Varying a minibinder against a putative restriction endonuclease domain

The starting design was an 87-residue minibinder that rested a short strand and two helices against its target, a putative restriction endonuclease domain-containing protein from Pseudomonadota. All structures and binding outcomes here were computed, not measured in any assay.

Target sequence: MNVLAKPVLGLEAFLAWENEQPERHEFHRGEVFAMVGARRVHAVVVDNLRAGLRQHVKGSGCRVFGESAKLQIGDDTVLYPDVFVTCDKADLATDIVFRSPLLVVEVLSPSTVAYDRGLKFALYRRVPSLREYLVVDPDSRRVEAFRRDAAGQWFIHDMSESDTLEVACLDGRIPMSELFDGVDAPPVA

Starting design: SKEFAIGNKDSAFEYVVYRVDKAVKAGFDIKELKKVFISMYLLLLQVGLTKEEIIEKSLFWGEKLLKEGKLLQSQVFFEAAEELKNQ

Co-folded model of the target and the binder:
């Protein structure tokens, strides 16, 4: 009988290891994934989105978090959403991992489009508090919302032809011109 | 904005048809349109469609769109079905 134990890469071991790393990694069921650097347009849209969302949550007991914050899903997954919003008391008090966003936003890059729509949506749907998942494509200017209704059913809403990003879970509105401000023509230094 | 229930396989696939139609109207060529289809493929798998079901729905919509005179849209779905059969 072969009694060799495989190395166990658990979530707690991952978090301890990740805390010492100079670069960010995501974790899913024992597998570790290095995160790639973002393009300028990705960073611009993330910054604009955080600013707009921050205006809508100010004074509400909710907060906006970005790319440096870990979201733990169940006991087997750790992701770094581009932007998320949480109103949960435990989340607002943590220094380690977040668990209960009501909103998650992913800003696409060419290498992640199918991944962000498919696999990440499947993972985020496991978050009981999540009401809305936004996918923003800075290259095509497409904006999609996946929204959970009271029965737990998910719907896709395409906002790409609207002049306004509607954030239903926050009763928030962000002009598309503000979301994409600075995407087409970077300032000359 | 358009709304599609993704818990229904037919409705989820109709969202893909909708996205392809929008891209055709925006002037995308066949290579770009195929990228639109590919970008939606993992979503279809995630909502529970099998590769075989995606092939079947692609052929159905390819024929339906052809009969409606939507030639470029139809081509996308027929070619998607052929490419999936070869995987």
């Amino acid at each position: 009988m072969n009694v060799l134990a495989k190395p166990v890469l658990g979530l707690e071991a991952f978090l301890a290891w990740e805390n010492e790393q100079p670069e960010r990694h995501e974790f899913h069921r024992g597998e570790v994934f290095a995160m790639v650097g973002a393009r300028r347009v990705h960073a611009v849209v993330v910054d604009n989105l955080r600013a707009g969302l921050r205006q809508h949550v100010k004074g509400s007991g909710c907060r906006v978090f970005g790319e440096s914050a870990k979201l733990q899903i169940g006991d087997d997954t750790v992701l770094y959403p581009d932007v998320f919003v949480t109103c949960d008391k435990a989340d607002l008090a943590t220094d380690i991992v977040f668990r209960s966003p009501l909103l998650v936003v992913e800003v696409l890059s060419p290498s992640t489009v199918a991944y962000d729509r498919g696999l990440k949506f499947a993972l985020y749907r496991r978050v009981p508090s999540l009401r809305e998942y936004l996918v923003v494509d800075p290259d095509s200017r497409r904006v999609e919302a996946f929204r959970r209704d009271a029965a737990g059913q998910w719907f896709i809403h395409d906002m790409s032809e609207s002049d306004t990003l509607e954030v239903a879970c926050l009763d928030g509105r962000i002009p598309m011109s503000e979301l994409f401000d600075g995407v087409d023509a970077p300032p000359v230094a | 904005s358009k709304e599609f229930a993704i818990g229904n396989k037919d409705s989820a696939f109709e969202y893909v048809v909708y996205r392809v139609d929008k891209a055709v109207k925006a002037g995308f060529d066949i290579k770009e349109l195929k990228k639109v289809f590919i970008s939606m493929y993992l979503l279809l798998l995630q909502v529970g469609l099998t590769k075989e079901e995606i092939i079947e729905k692609s052929l159905f919509w390819g024929e339906k769109l052809l009969k409606e005179g939507k030639l470029l849209q139809s081509q996308v779905f027929f070619e998607a079905a052929e490419e999936l059969k070869n995987q």

The binder's first strand and the loop after it paired with a target strand, making backbone hydrogen bonds to Trp154, Ile156 and Asp158. Its first helix faced a charged patch that included the target's Arg142, Glu144, Asp158 and Glu161. Its second helix lay against the target's helical residues Ala114, Arg117, Phe121 and Ala122, and also reached Phe146.

Each variant was compared with the current lead, meaning the best design up to that point, beginning with this one. All mutations were in the binder.

The Met40→Val variant was predicted to be a weaker binder than the starting design. Methionine, on the second helix, had leaned against the target's Arg117, and with valine the binder could not be placed reliably. Valine is shorter and branches near the backbone, so it may have both lacked reach and suited the helix poorly.

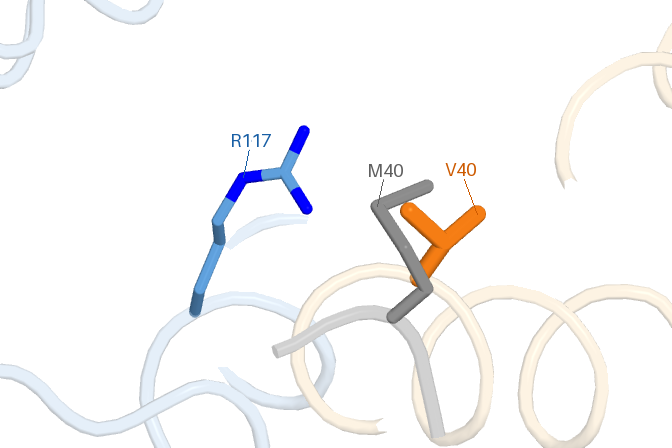
Met40→Val beside target Arg117, with the old side chain in gray, the new one in orange and the target in blue. Throughout, dashed lines are the polar contacts of just the one model drawn; the text goes by what most predictions agree on, which may be fewer bonds.

For Glu3→Leu with Leu42→Tyr, the predicted outcome was a large loss. Glu3, on the strand, had rested on the target's Phe155 and His157, while Leu42, on the second helix, met Ala114. No convincing binding arrangement emerged, and the blame could not be divided between the mutations.

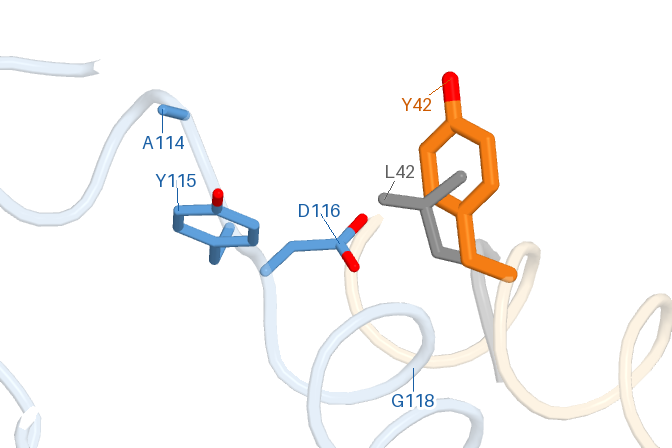
Leu42→Tyr near target Ala114, Tyr115, Asp116 and Gly118.

Ile6→Tyr gave weaker computed binding. From the loop just past the strand, isoleucine had nestled among the target's Phe121, Trp154 and Ile156. The variant's placement was uncertain, but a rigid ring with a polar tip may fit that hydrophobic pocket badly.

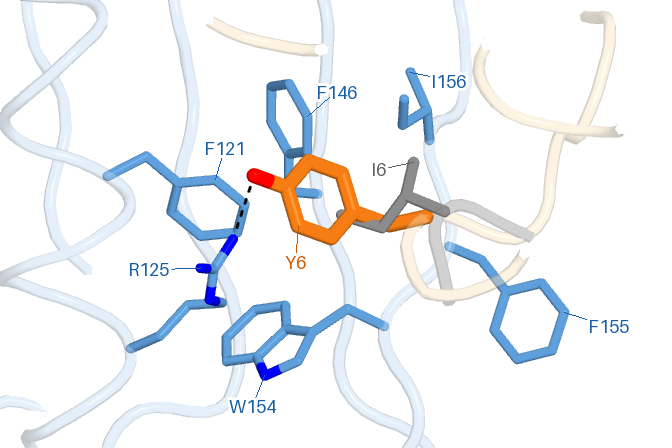
Ile6→Tyr among target Phe121, Phe146, Trp154 and Ile156.

Incorporating Phe4→Ile and Arg19→Asp was predicted to reduce affinity sharply. Phe4 had made a strand-pairing backbone bond with the target's Ile156, and Arg19, on the first helix, had formed a salt bridge with Glu144 despite the positive Arg117 and Arg142 nearby. There was no dependable model of the new complex. Aspartate might be repelled by Glu144, though the strand mutation could also have mattered.

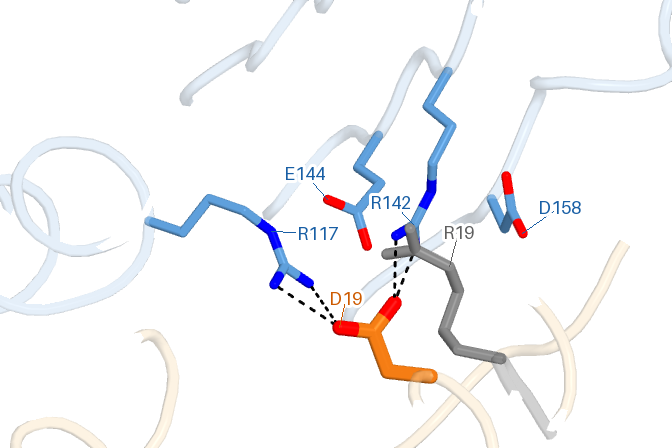
Arg19→Asp with target Arg117, Arg142, Glu144 and Asp158.

The variant carrying Lys2→Tyr and Leu42→Tyr was modelled as a far weaker binder. Lys2, on the strand, had bonded backbone to backbone with the target's Asp158, and Leu42 had touched Ala114, but the new contacts could not be established. Both pairs containing Tyr42 had now fared badly, hinting at crowding near Ala114, although that mutation was never tested alone.

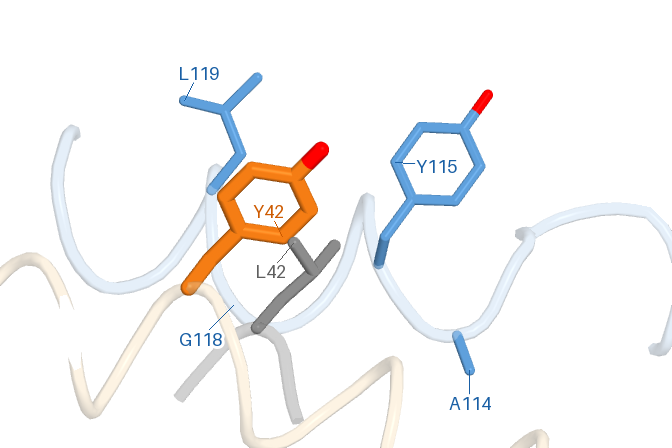
Leu42→Tyr near target Ala114, Tyr115, Gly118 and Leu119.

The computed result for Glu3→Arg was a large loss. Glutamate had lain across the target's Phe155 and His157, whereas the arginine variant found no clear seat. The reversed charge or extra length may be unwelcome along this part of the target strand.

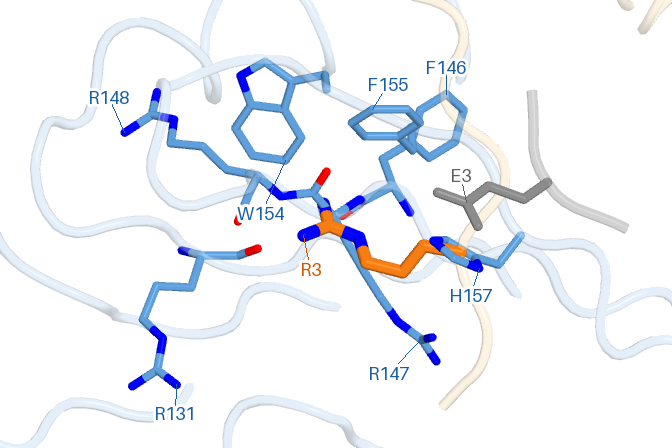
Glu3→Arg laid onto the earlier design's pose, near target Arg131, Arg147, Phe155 and His157.

Ser39→Trp came out with weaker predicted binding. This second-helix serine had only grazed the target's Val113, Ala114 and Arg117. Tryptophan left the complex poorly defined, perhaps because the gap was too narrow for so large a ring.

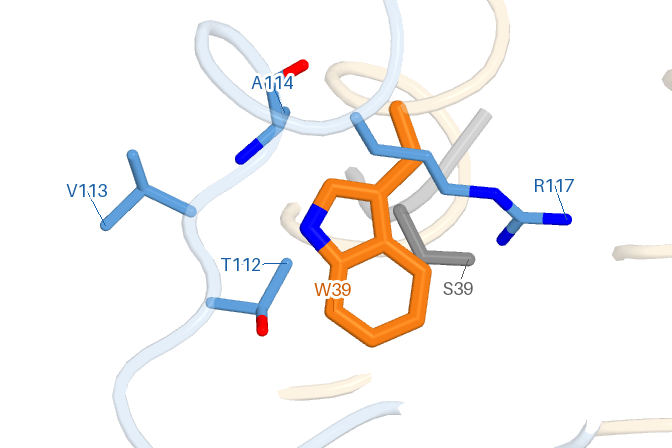
Ser39→Trp beside target Thr112, Val113, Ala114 and Arg117.

Introducing Met40→Tyr was predicted to boost affinity greatly, and this variant became the current lead. Tyrosine kept methionine's contact with the target's Arg117 and also reached Glu144, touching it and forming a hydrogen bond. The likely advantage was a ring to lie against the arginine combined with a hydroxyl for the acid. Nearby, the binder's Arg19 now formed its salt bridge with target Asp158.

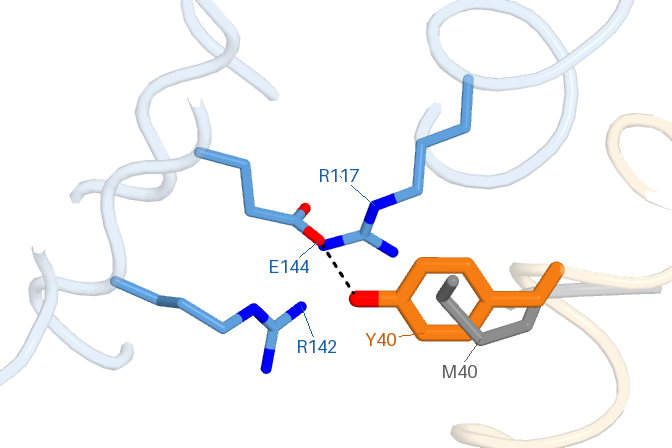
Met40→Tyr with target Arg117, Arg142 and Glu144.

Set against this new lead, the Ile6→Thr and Tyr15→Phe variant was a much weaker predicted binder. Ile6 had contacted the target's Trp154, Phe155 and Ile156, and Tyr15, on the first helix, had hydrogen-bonded to Glu144. No trustworthy pose resulted. Threonine offers less hydrophobic surface and phenylalanine lacks the hydroxyl, so either could have been responsible.

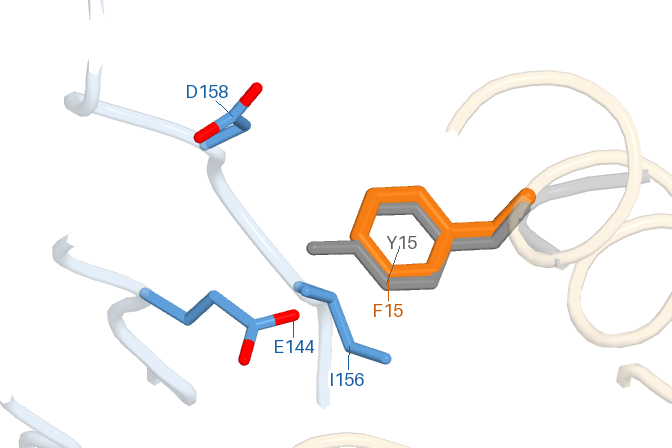
Tyr15→Phe laid onto the earlier design's pose, with target Glu144, Ile156 and Asp158.

Pairing Ile6→Met with Arg19→Tyr brought a large loss in modelled binding. Methionine kept isoleucine's contacts and added the target's Phe146. Tyr19 hydrogen-bonded to target Arg142 but gave up the salt bridge to Asp158, which the binder's Lys22 picked up. These reasonable-looking contacts did not explain so steep a drop.

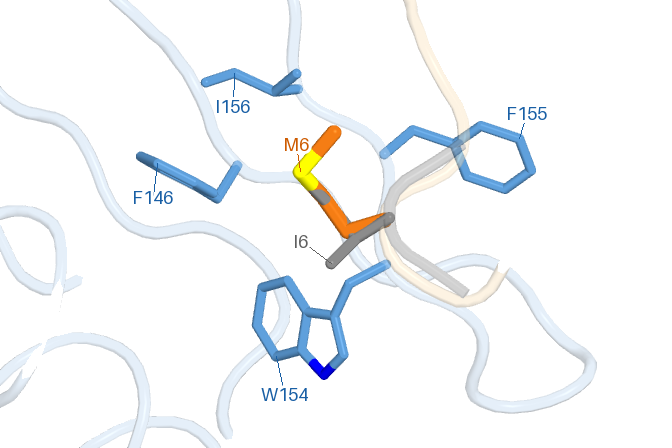
Ile6→Met among target Phe146, Trp154, Phe155 and Ile156.

Computed binding for Phe4→Leu with Tyr40→Ile was far weaker. Phe4 had bonded to the backbone of the target's Ile156, and Tyr40 had engaged Arg117 and Glu144, while their replacements could not be located with confidence. Isoleucine, like valine before it, lacks tyrosine's reach and hydroxyl. That was a plausible cause, although Leu4 may have contributed.

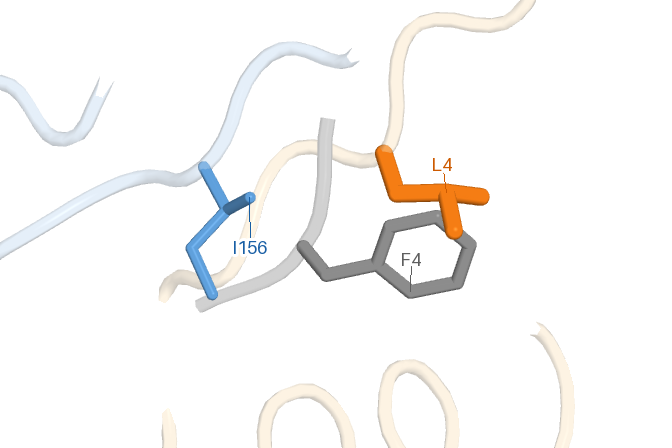
Phe4→Leu beside target Ile156.

Adding Ser1→Asp and Leu43→Tyr was expected to reduce affinity. At the chain's tip, serine had only brushed the target's Asp158, and aspartate made no lasting contact. On the second helix, Leu43 had fitted against the target's Arg117, Phe121 and Phe146, but tyrosine retained only Phe146, and the binder's Ile6 lost touch with Phe155. Disturbed packing seemed the likelier cause, though the mutations were not separated.

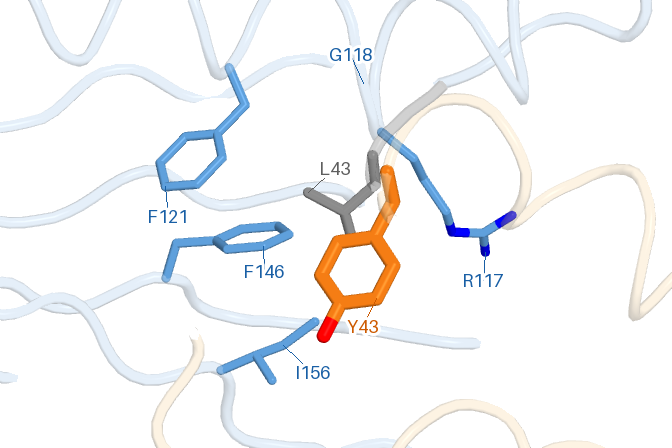
Leu43→Tyr with target Arg117, Phe121 and Phe146.

The Lys2→Asn variant was predicted to bind about as well as the current lead and was not carried forward. In that lead, Lys2 only skimmed the target's Ile156, His157 and Asp158. Asparagine hydrogen-bonded to the Asp158 backbone, but bonding at a strand's end may do little more than replace bonds to water.

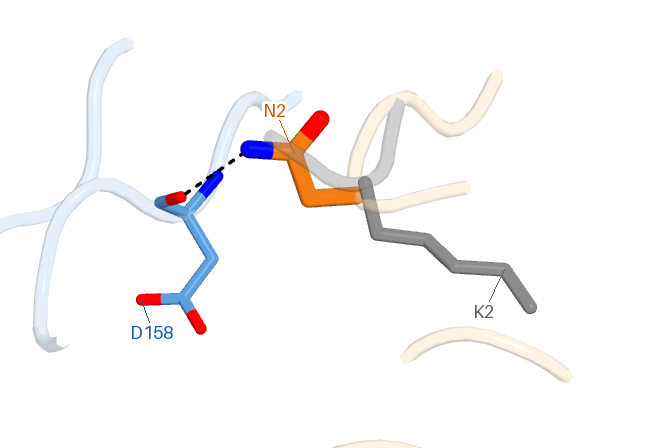
Lys2→Asn beside target Asp158.

For Ile6→Leu with Gln46→Ala, the predicted outcome was a large gain, and both joined Tyr40 in the current lead. Leucine preserved the contacts with the target's Trp154, Phe155 and Ile156 while also reaching Phe121 and Phe146. On the second helix, alanine lost glutamine's contact with target Ala122 but still touched Gly118 and kept a backbone hydrogen bond to Arg125. Leucine's shape may have filled the aromatic pocket better, though neither mutation could be credited alone.

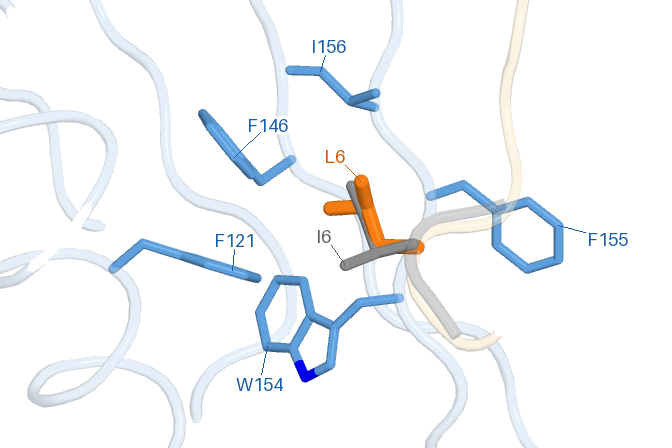
Ile6→Leu among target Phe121, Phe146, Trp154, Phe155 and Ile156.

Tyr18→Glu gave weaker computed binding than the updated lead. From the first helix, tyrosine had rested on the target's Asp158 and hydrogen-bonded to it, whereas glutamate held no stable contact. Swapping a hydrogen-bond donor for a negative charge probably turned attraction into repulsion.

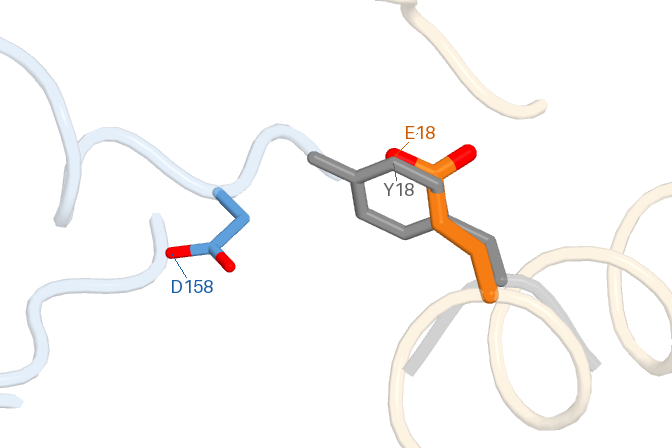
Tyr18→Glu beside target Asp158.

Incorporating Tyr15→Lys and Ser39→Gln cut predicted affinity steeply. Tyr15 had hydrogen-bonded to the target's Glu144 and pressed against Ile156 and Asp158, while Ser39 in this lead hydrogen-bonded to Arg117. The variant had no well-defined position on the target. Lysine's charge may not have made up for the lost ring, or glutamine may have crowded its site.

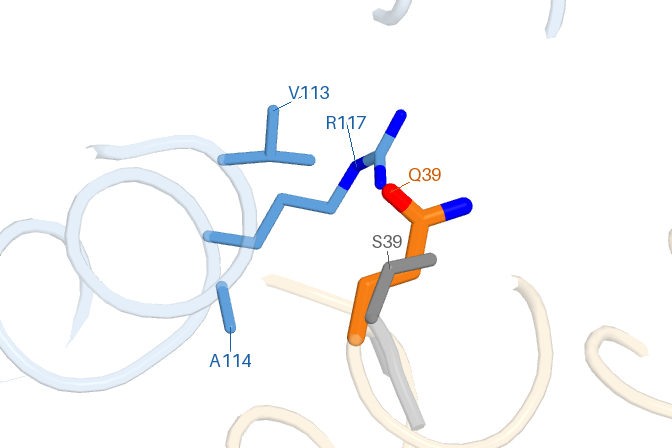
Ser39→Gln laid onto the earlier design's pose, with target Val113, Ala114 and Arg117.

The Leu43→Ser variant was modelled as a far weaker binder than the current lead. Leucine had filled the space by the target's Arg117, Phe121 and Phe146, and serine yielded no reliable complex. A small polar side chain presumably left that largely hydrophobic surface without a partner.

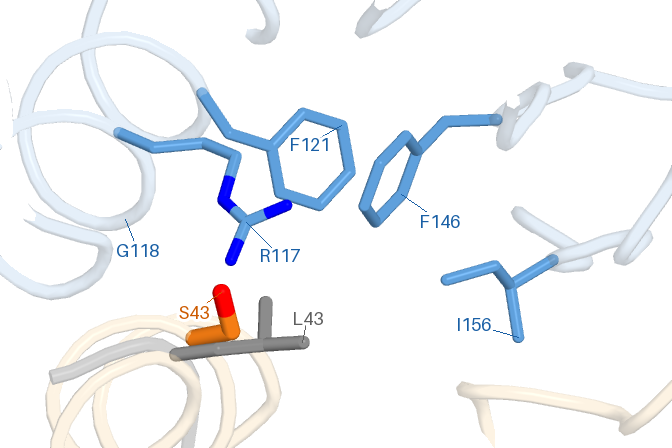
Leu43→Ser with target Arg117, Phe121 and Phe146.

The best design overall carried Ile6→Leu, Met40→Tyr and Gln46→Ala. It was predicted to bind far better than the start, with a confidently modelled interface.

Final design: SKEFALGNKDSAFEYVVYRVDKAVKAGFDIKELKKVFISYYLLLLAVGLTKEEIIEKSLFWGEKLLKEGKLLQSQVFFEAAEELKNQ

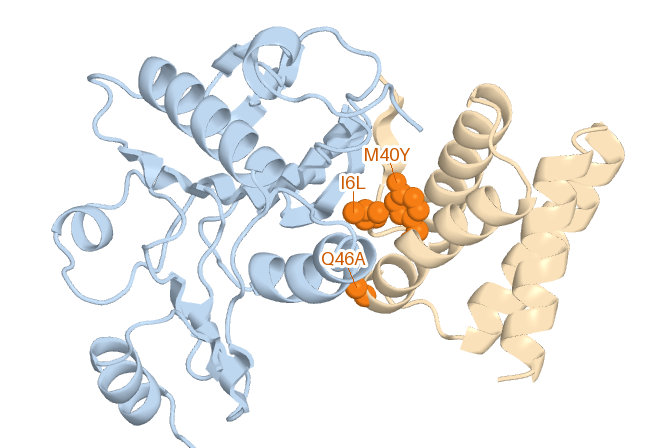
The whole final complex, with the target in pale blue, the binder in pale orange and the side chains that differ from the start as orange spheres.

Taken together, the predictions favored a binder that paired its backbone with the target strand from Trp154 to Asp158 and brought medium-sized aliphatic side chains to the target's Phe121 and Phe146. Leucine served best at binder positions 6 and 43, the former tested only alongside alanine at 46. Against the charged patch, they favored tyrosines that could both pack and hydrogen-bond: Tyr40 for the target's Arg117 and Glu144, Tyr18 for Asp158 and, on evidence from paired mutations, Tyr15 for Glu144. They also supported keeping the binder's Glu3 and small Ser39, and less directly Phe4, Arg19 and Leu42, while position 2 tolerated asparagine.

The clearest things to avoid in the binder, by these predictions, were arginine at 3, tyrosine at 6, glutamate at 18, tryptophan at 39, a short branched side chain at 40 and a small polar one at 43. Tyrosine at 42 or 43 was also suspect, though each was seen only with another mutation.